Substitutions in a nanobody against a bacterial 3-oxoacid CoA-transferase

The target is a bacterial 3-oxoacid CoA-transferase, or possibly one domain of it, with this sequence: MADYNAMELMICVAARNLENGATVVVGTGAPCAAAMLSQKTHSPNLTIMFEAGGVAPILPSMPISVGDSRTFHKAILASSMPDIMETCQRGMVDYTFLGGAQIDMYGNINSTMIGANHAKPKVRFPGSGGANDLASLCWRTMVMTPQDSKRFTDKIDFITSPGYLSGGNSRYEAGLPKGTGPYRIITNMAIMGFDDTSKRMKVLNINPGYNRTDIQDNCGFELLWADRITETEPPHEEELRILREEVDPHRYIIGR

The starting binder is a 125-residue nanobody: QVQLQESGGGLVQAGGSLRLSCTTSGFTDGIPIISWFRQAPGEEREFVGAIRISQGGTDYADSVEGRFTISRDNAKNTFYLQMNSLKTEDTAVYYCARPKFGFDPAYYESDYDVWGQGTQVTVSS

Folding the sequences together gives this model.
């Protein structure tokens, strides 16, 4: 019987995908928890940047909001949101996390609206600040999201954050910087990447308790599958301890 | 057992105001997001707005932005939906809900695992 929940697994997986010595831009929530966990485990030299401008803070506890004074605790450089966006434009940021209501097979993300009629959408989301800039200019973008066929759809209503556009070289041909783009999609069911040639979303790992049918049935487009599929490694005891005791002791993010 | 209970619904004239309450119980620690949904007869539940517990940050659907305000009573585990400038199209059963995951945003009904029983709001012309 697993002694962890889906959010804990997803945060641990996201943390494992961040590299020691890298830079990452996060807001509050699960991405911030993943960055903190990574910094407290295998990436002690991870530089964590916040949308509010704090750079490389050593956080004593999870910040409650982007403007929280803890985002500047022991910061190497305190800067503004325009400075963070300018840094992304110069190609200095390795990772960021994006969210959205829809994601397609090429990693394009809609966080603006749902509905075919832009003048009268069925659902219009609150805007997210620099999501388009982050998706366009950071080396690697990642997503942490629940998996279901409403969210994973080949009929995305609007592209807020460009992924690989129509696949192949289309992202580069559209003028986006070479070598940038979607990296990992982390769901409650699987870890997905993108095929090097077609740029189609591809399953890399299956989370404990799921099978191929579960993953495909909860995706509204045909997924590719890596030649060698392995099970996602469950959270380690030390990862869970740090997450529960140091990163999110009040369970605001990991819940119950 | 985690539970949510709405109250404060009723009949109000167009242009009027009403405040709904969502009382929470059985939560061991913080709830990162509490959201309000509504359902008009014959329609699916639609997102109204959300509040983060720890900071009071809020998000609203376009149809209610500027008219509705979500707030929290300090540490009493009660959340409010203040509805101003009500229109007949606001007539619906209103629900508060907790998401399965602490993601932001969580706009789909399927993103939520704990729901209240609902409270009826009727706006007359």
């Amino acid at each position: 019987m697993a002694d962890y929940n889906a959010m804990e697994l997803m945060i641990c997986v996201a943390a494992r995908n961040l590299e020691n010595g890298a830079t990452v831009v996060v807001g509050t929530g699960a991405p911030c928890a993943a960055a903190m966990l990574s910094q407290k485990t295998h990436s002690p030299n991870l530089t964590i940047m916040f949308e509010a401008g704090g750079v490389a803070p050593i956080l004593p506890s999870m910040p409650i909001s982007v403007g929280d004074s803890r985002t500047f605790h022991k910061a190497i450089l305190a800067s503004s949101m325009p400075d963070i966006m300018e840094t992304c434009q110069r190609g200095m940021v390795d990772y960021t996390f994006l969210g959205g209501a829809q994601i397609d097979m090429y990693g394009n993300i809609n966080s603006t609206m749902i509905g075919a009629n832009h003048a009268k959408p069925k659902v219009r989301f609150p805007g997210s600040g620099g999501a388009n800039d982050l998706a366009s200019l950071c080396w690697r973008t990642m997503v942490m999201t629940p998996q279901d066929s409403k969210r994973f759809t080949d009929k995305i209503d609007f592209i807020t954050s460009p992924g690989y556009l129509s696949g192949g070289n289309s992202r580069y041909e559209a003028g986006l910087p070479k070598g940038t783009g979607p990296y990992r999609i982390i769901t409650n069911m699987a870890i997905m990447g993108f095929d090097d040639t077609s740029k189609r979303m591809k399953v890399l790992n299956i989370n404990p308790g799921y099978n191929r049918t579960d993953i495909q049935d909860n995706c509204g487009f045909e997924l590719l599958w890596a030649d060698r599929i392995t099970e996602t490694e469950p959270p380690h005891e030390e990862e869970l301890r740090i997450l529960r005791e140091e990163v999110d002791p009040h369970r605001y993010i990991i819940g119950r | 057992q985690v539970q949510l209970q709405e109250s404060g619904g009723g009949l109000v004239q167009a242009g009027g105001s009403l405040r709904l309450s969502c009382t929470t119980s059985g939560f061991t620690d913080g709830i990162p997001i509490i959201s309000w949904f509504r359902q008009a007869p014959g329609e699916e539940r639609e997102f109204v707005g959300a509040i983060r517990i720890s900071q009071g940050g809020t998000d609203y659907a376009d149809s209610v932005e500027g008219r509705f305000t979500i707030s929290r009573d300090n540490a009493k585990n009660t959340f409010y939906l203040q509805m101003n400038s009500l229109k007949t199209e606001d007539t619906a059963v209103y629900y508060c809900a907790r998401p399965k995951f602490g993601f932001d945003p969580a706009y789909y009904e399927s993103d939520y695992d704990v729901w209240g029983q609902g409270t009826q709001v009727t706006v007359s012309s």

Numbering runs sequentially along each chain and follows no antibody scheme. The site on the target combines helix residues A6, M7, M10 and A30 with strand residues such as A101, M144 and T145. Much of the rest lies in loops, including F125, P146, the charged D148, K150 and R151, and the tail from H250 onward. All structures and outcomes here are computed, and none is measured. Each mutant is compared with the parent sequence, meaning the best design so far.

1. Summarise the predicted binding consequence of A106->L. Binding is enhanced. In CDR3, A106 has no steady contact with the target, whereas leucine just reaches target R151. The binder also shifts, bringing its D29 against target R256. The leucine contact is so light that the benefit may owe as much to this repositioning. The mutant becomes the parent sequence.

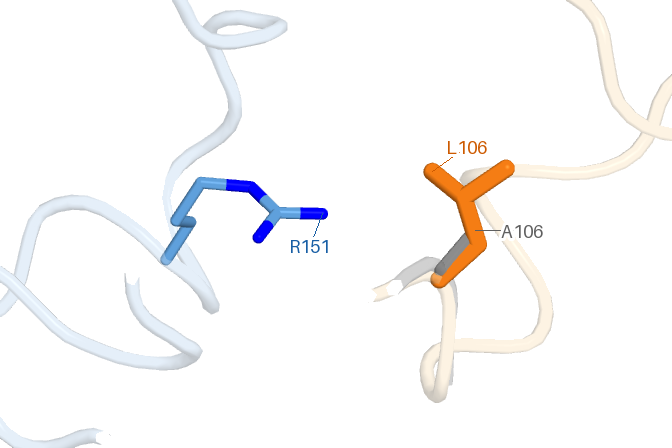
A106->L is shown near target R151, with the old side chain gray, the new one orange and the target residue blue. Each close-up shows one of several predicted models, with close polar atoms joined by dashes; the text goes by what most predictions agree on, which may be fewer bonds.

2. Pick the right word for the modelled binding of T28->D: stronger or weaker? Neither; it is about equal. This CDR1 position makes no steady target contact with either side chain. As the pose moves, binder Y107 gains contact with target P126, while binder D29 and S54 part from target R256 and Y252, respectively. These changes may offset one another, and T28 stays.

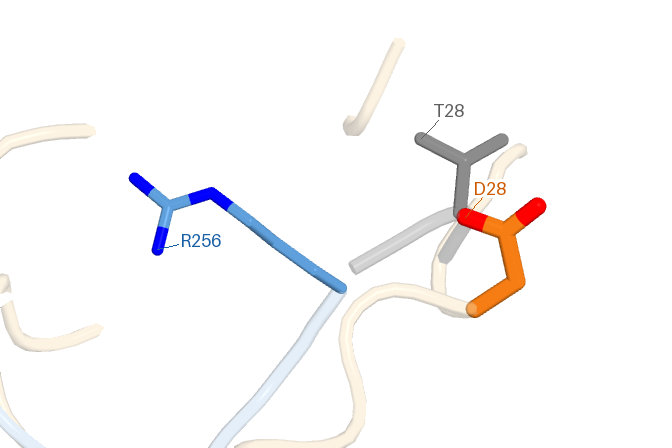
T28->D is shown with target R256.

3. Does F103->I + Y108->P show enhanced predicted affinity over the parent sequence? No, it is diminished. In CDR3, F103 rests against a largely nonpolar patch of target M7, M10, A30, M144, T145 and P146, of which isoleucine reaches only M7, M10 and T145. Proline still touches target A101 but lacks the tyrosine's hydrogen bond to that residue's backbone and its packing against target K150 and R151. Either loss could be responsible, and neither substitution is kept.

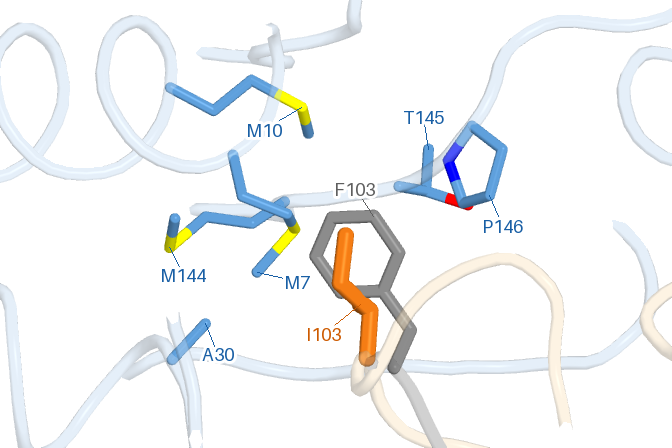
F103->I is shown among target M7, M10, A30, M144, T145 and P146.

4. Is L106->K expected to reduce binding? Yes, it is. The light touch on target R151 disappears, the pose shifts, and binder D29 leaves target R256. Leucine outranks both alanine and lysine here, perhaps because it can reach the arginine without bringing a positive charge toward it. L106 stays.

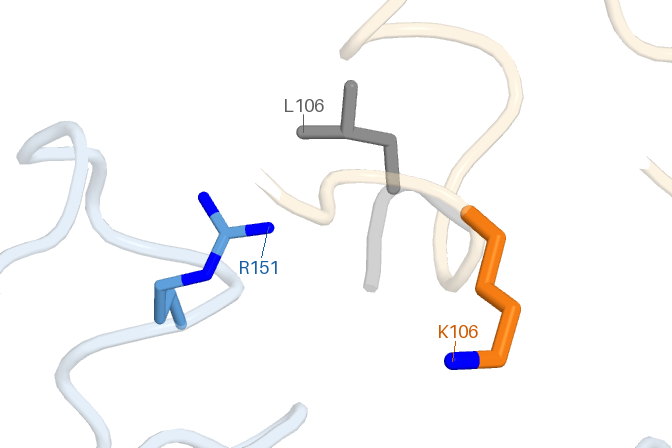
L106->K is shown with target R151.

5. What is the computed effect of Y108->F on binding? Negative. Phenylalanine preserves the ring's packing against target A101, K150 and R151, but without a hydroxyl it cannot hydrogen-bond to the A101 backbone. Since the side chains differ only in that group, the bond very likely contributes. The parent sequence keeps Y108.

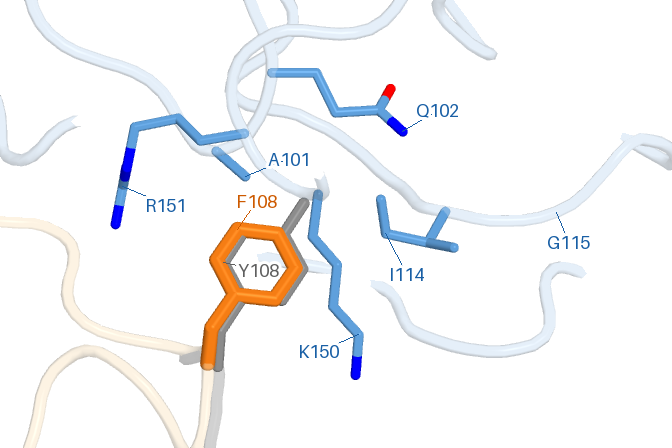
Y108->F is shown with target A101, Q102, I114, G115, K150 and R151.

6. True or false: F101->D is predicted to cost the binder some of its binding. True, binding is weakened. The F101 ring in CDR3 lies against target A6, M7, P146 and N188, while aspartate meets only M7. A short, charged side chain is probably a poor match for this mostly nonpolar surface, covering less of it and being costly to remove from water. F101 is retained.

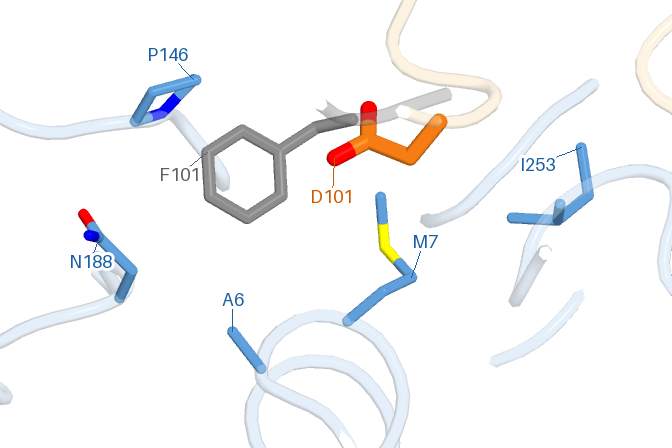
F101->D is shown with target A6, M7, P146, N188 and I253.

7. What is the predicted binding consequence of F103->L + Y107->N? Binding is greatly reduced. In the parent sequence, F103 covers the methionine-rich patch and Y107, also in CDR3, leans on target A101, I114 and V123. The mutant cannot be placed reliably on the target, so its contacts are unknown. Losing two aromatic rings plausibly removes too much packing, though their shares cannot be separated. Both substitutions are dropped.

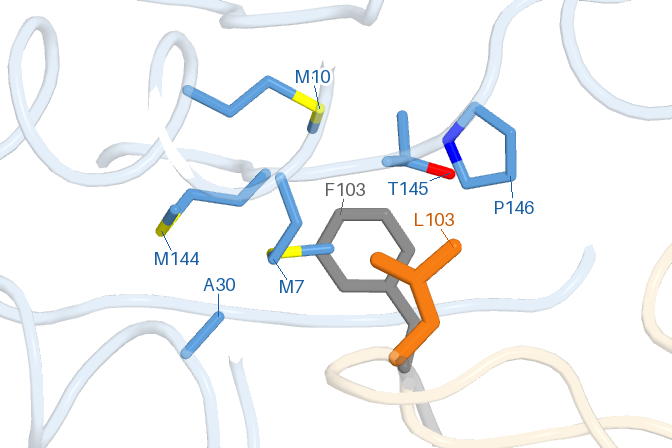
F103->L is shown with target M7, M10, A30, M144, T145 and P146.

8. Is the modelled binding of Y107->T + S110->G stronger or weaker? Much weaker. Threonine replaces the ring that meets target A101, I114 and V123, and glycine replaces a CDR3 serine that only grazes target D148. Again, no trustworthy pose emerges. Both mutants lacking Y107 fare very poorly, which suggests that it matters, but neither isolates it, and glycine could also loosen the loop. The parent sequence stands.

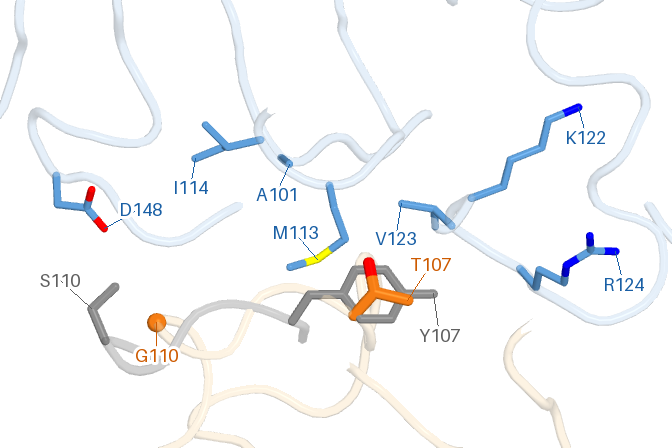
Y107->T + S110->G is shown with target residues including A101, I114, V123 and D148.

9. Does S110->R show enhanced computed affinity over the parent sequence? No, it is diminished. Where serine brushes target D148, arginine packs against it and forms a salt bridge. However, it also presses against the positively charged target K150, and the pose shifts. Repulsion or displacement may outweigh the new ion pair, so the neighbours of a charged partner matter too. S110 stays.

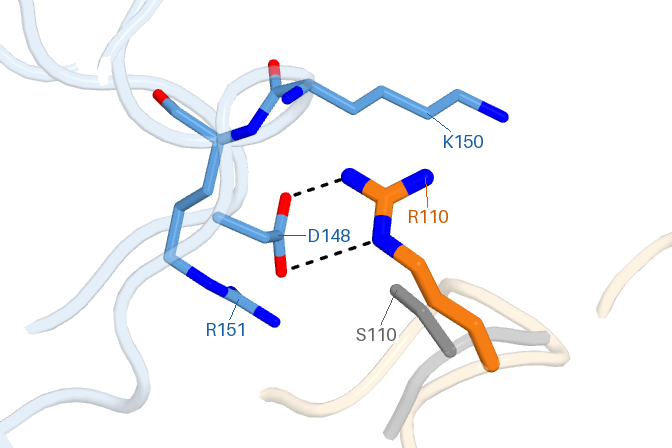
S110->R is shown with target D148, K150 and R151.

10. Does S54->L + P105->R reduce predicted binding? No, it increases it greatly. In CDR2, leucine keeps the serine's contact with target Y252 and offers that ring more nonpolar surface. In CDR3, proline lies against target G100 and F125, whereas arginine meets G100 and S111 and hydrogen-bonds through its own backbone to target R151. Binder F101 also gains target M10. Neither substitution can be credited alone, and both enter the parent sequence.

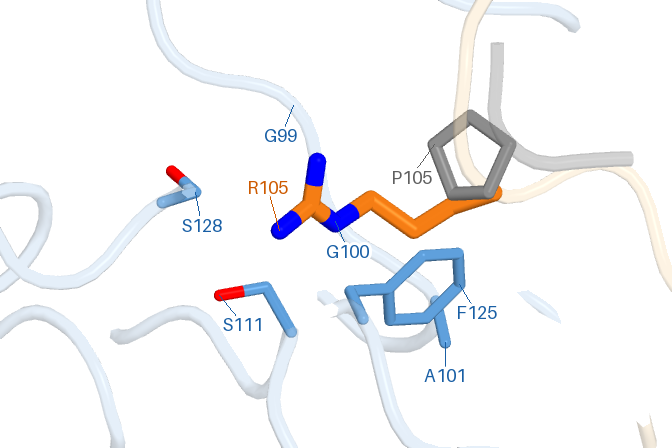
P105->R is shown with target G99, G100, A101, S111, F125 and S128.

11. What is the expected effect of F101->Y on binding? Neutral. Both rings contact target A6, M7, M10, P146 and N188, and the added hydroxyl makes no new bond. Taken with the aspartate mutant, this suggests that ring packing is what counts here. The parent sequence keeps F101.

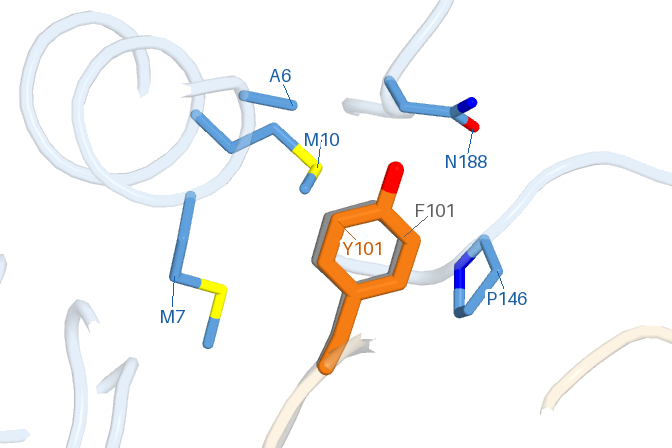
F101->Y is shown with target A6, M7, M10, P146 and N188.

12. True or false: P32->N would cost the binder some of its modelled binding. False; it gains binding. The CDR1 proline sits against target Y252, which asparagine only skims. Elsewhere, binder G30 gains a backbone-to-backbone hydrogen bond with target H250 and binder Q55 meets target T28, although binder E44 loses a salt bridge with target K150. Removing the rigid proline may let CDR1 settle against the target's tail. N32 is carried forward.

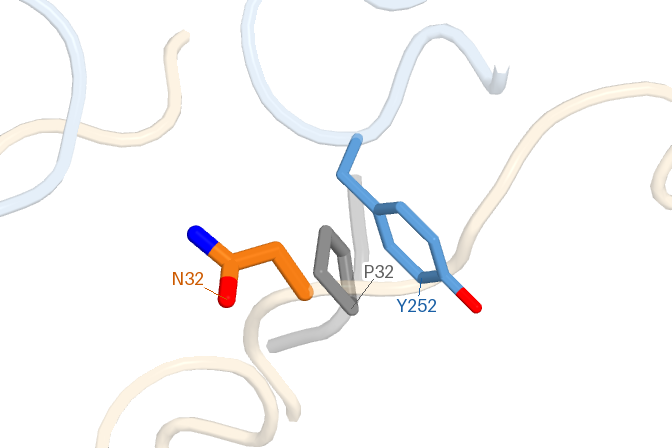
P32->N is shown with target Y252.

13. Summarise what I31->L does to predicted binding. Binding is reduced. I31 in CDR1 makes marginal contact with target Y252, and leucine has no steady partner. The backbone hydrogen bond between binder G30 and target H250 also disappears. Isoleucine, which branches closer to the backbone, may help hold the loop in shape for that bond. I31 stays.

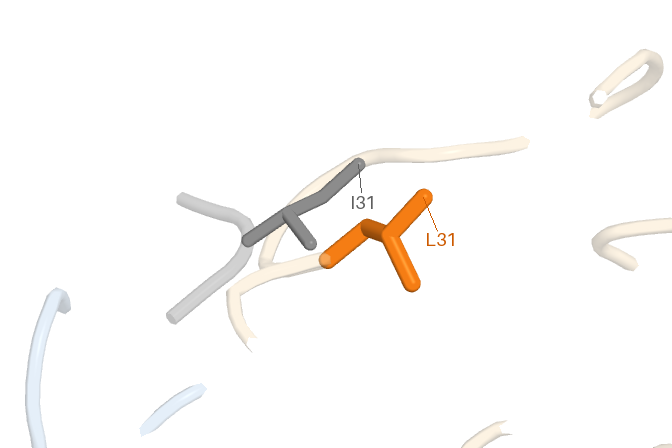
I31->L is shown alone, with no target residue near enough to be drawn.

14. Pick the word for the computed binding of G102->S + R105->V: stronger or weaker? Stronger. In CDR3, G102 scarcely meets target M7, while serine hydrogen-bonds to the backbone of target Y252 and packs against I253. Valine gives up the arginine's packing and hydrogen bond with target S111, but fits against target G99, G100 and A101 and keeps the backbone bond to R151. Either substitution may drive the gain, and both join the parent sequence.

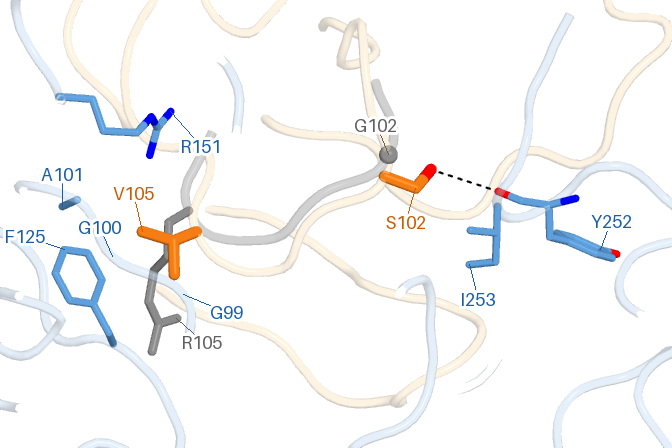
G102->S + R105->V is shown with target G99, G100, A101, F125, R151, Y252 and I253.

15. Does I31->G + F101->S show enhanced predicted affinity over the parent sequence? No, it is sharply diminished. Serine barely reaches target M7, where the ring spans A6, M7, M10, P146 and N188. Glycine loses the faint contact with target Y252, and the bond from binder G30 to target H250 breaks. Binder L54 also leaves target I253, and binder S102 switches its hydrogen bond from target Y252 to I253. The single mutants at these positions suggest that both substitutions hurt, and neither is kept.

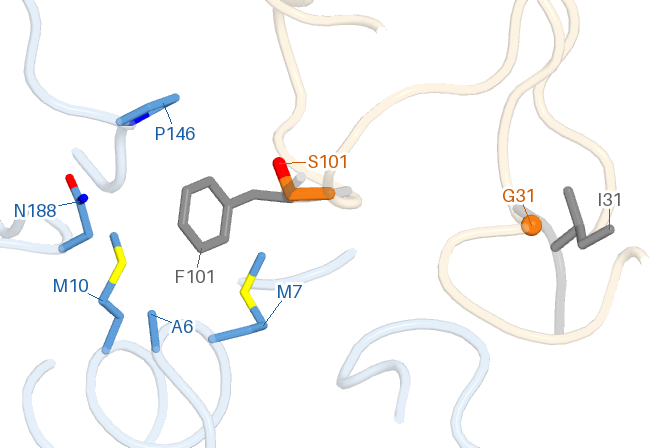
I31->G + F101->S is shown with target A6, M7, M10, P146 and N188.

The best design overall is mutant 14, which differs from the start by P32->N + S54->L + G102->S + P105->V + A106->L. It ranks far above the start in predicted binding, and its interface is modelled with confidence. Its sequence is: QVQLQESGGGLVQAGGSLRLSCTTSGFTDGINIISWFRQAPGEEREFVGAIRILQGGTDYADSVEGRFTISRDNAKNTFYLQMNSLKTEDTAVYYCARPKFSFDVLYYESDYDVWGQGTQVTVSS

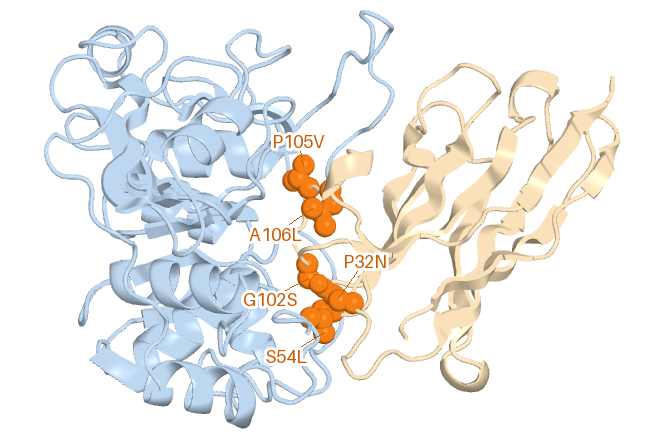
The whole final complex is shown with the target pale blue, the binder pale orange and the side chains that differ from the start as orange spheres.

For this target, the predictions favor an interface carried by aromatic residues in CDR3. Binder position 101 takes phenylalanine or tyrosine against target A6, M7, M10 and P146, while position 108 prefers tyrosine, whose hydroxyl reaches the backbone of target A101. Binder F103 on the methionine-rich patch and Y107, which ends up against target F125, also appear important, although that evidence comes only from paired substitutions.

Around this core, the predictions favor leucine at binder position 106 and a CDR1 with I31 and N32, which seems to support the backbone bond to target H250. Binder L54 and S102 against the target's tail, and V105 against target G99 to A101, are favored as members of pairs. The changes to avoid are small or charged replacements for the aromatic rings, loss of the Y108 hydroxyl, replacement of I31, and positive charge at binder positions 106 and 110, near target R151 and K150.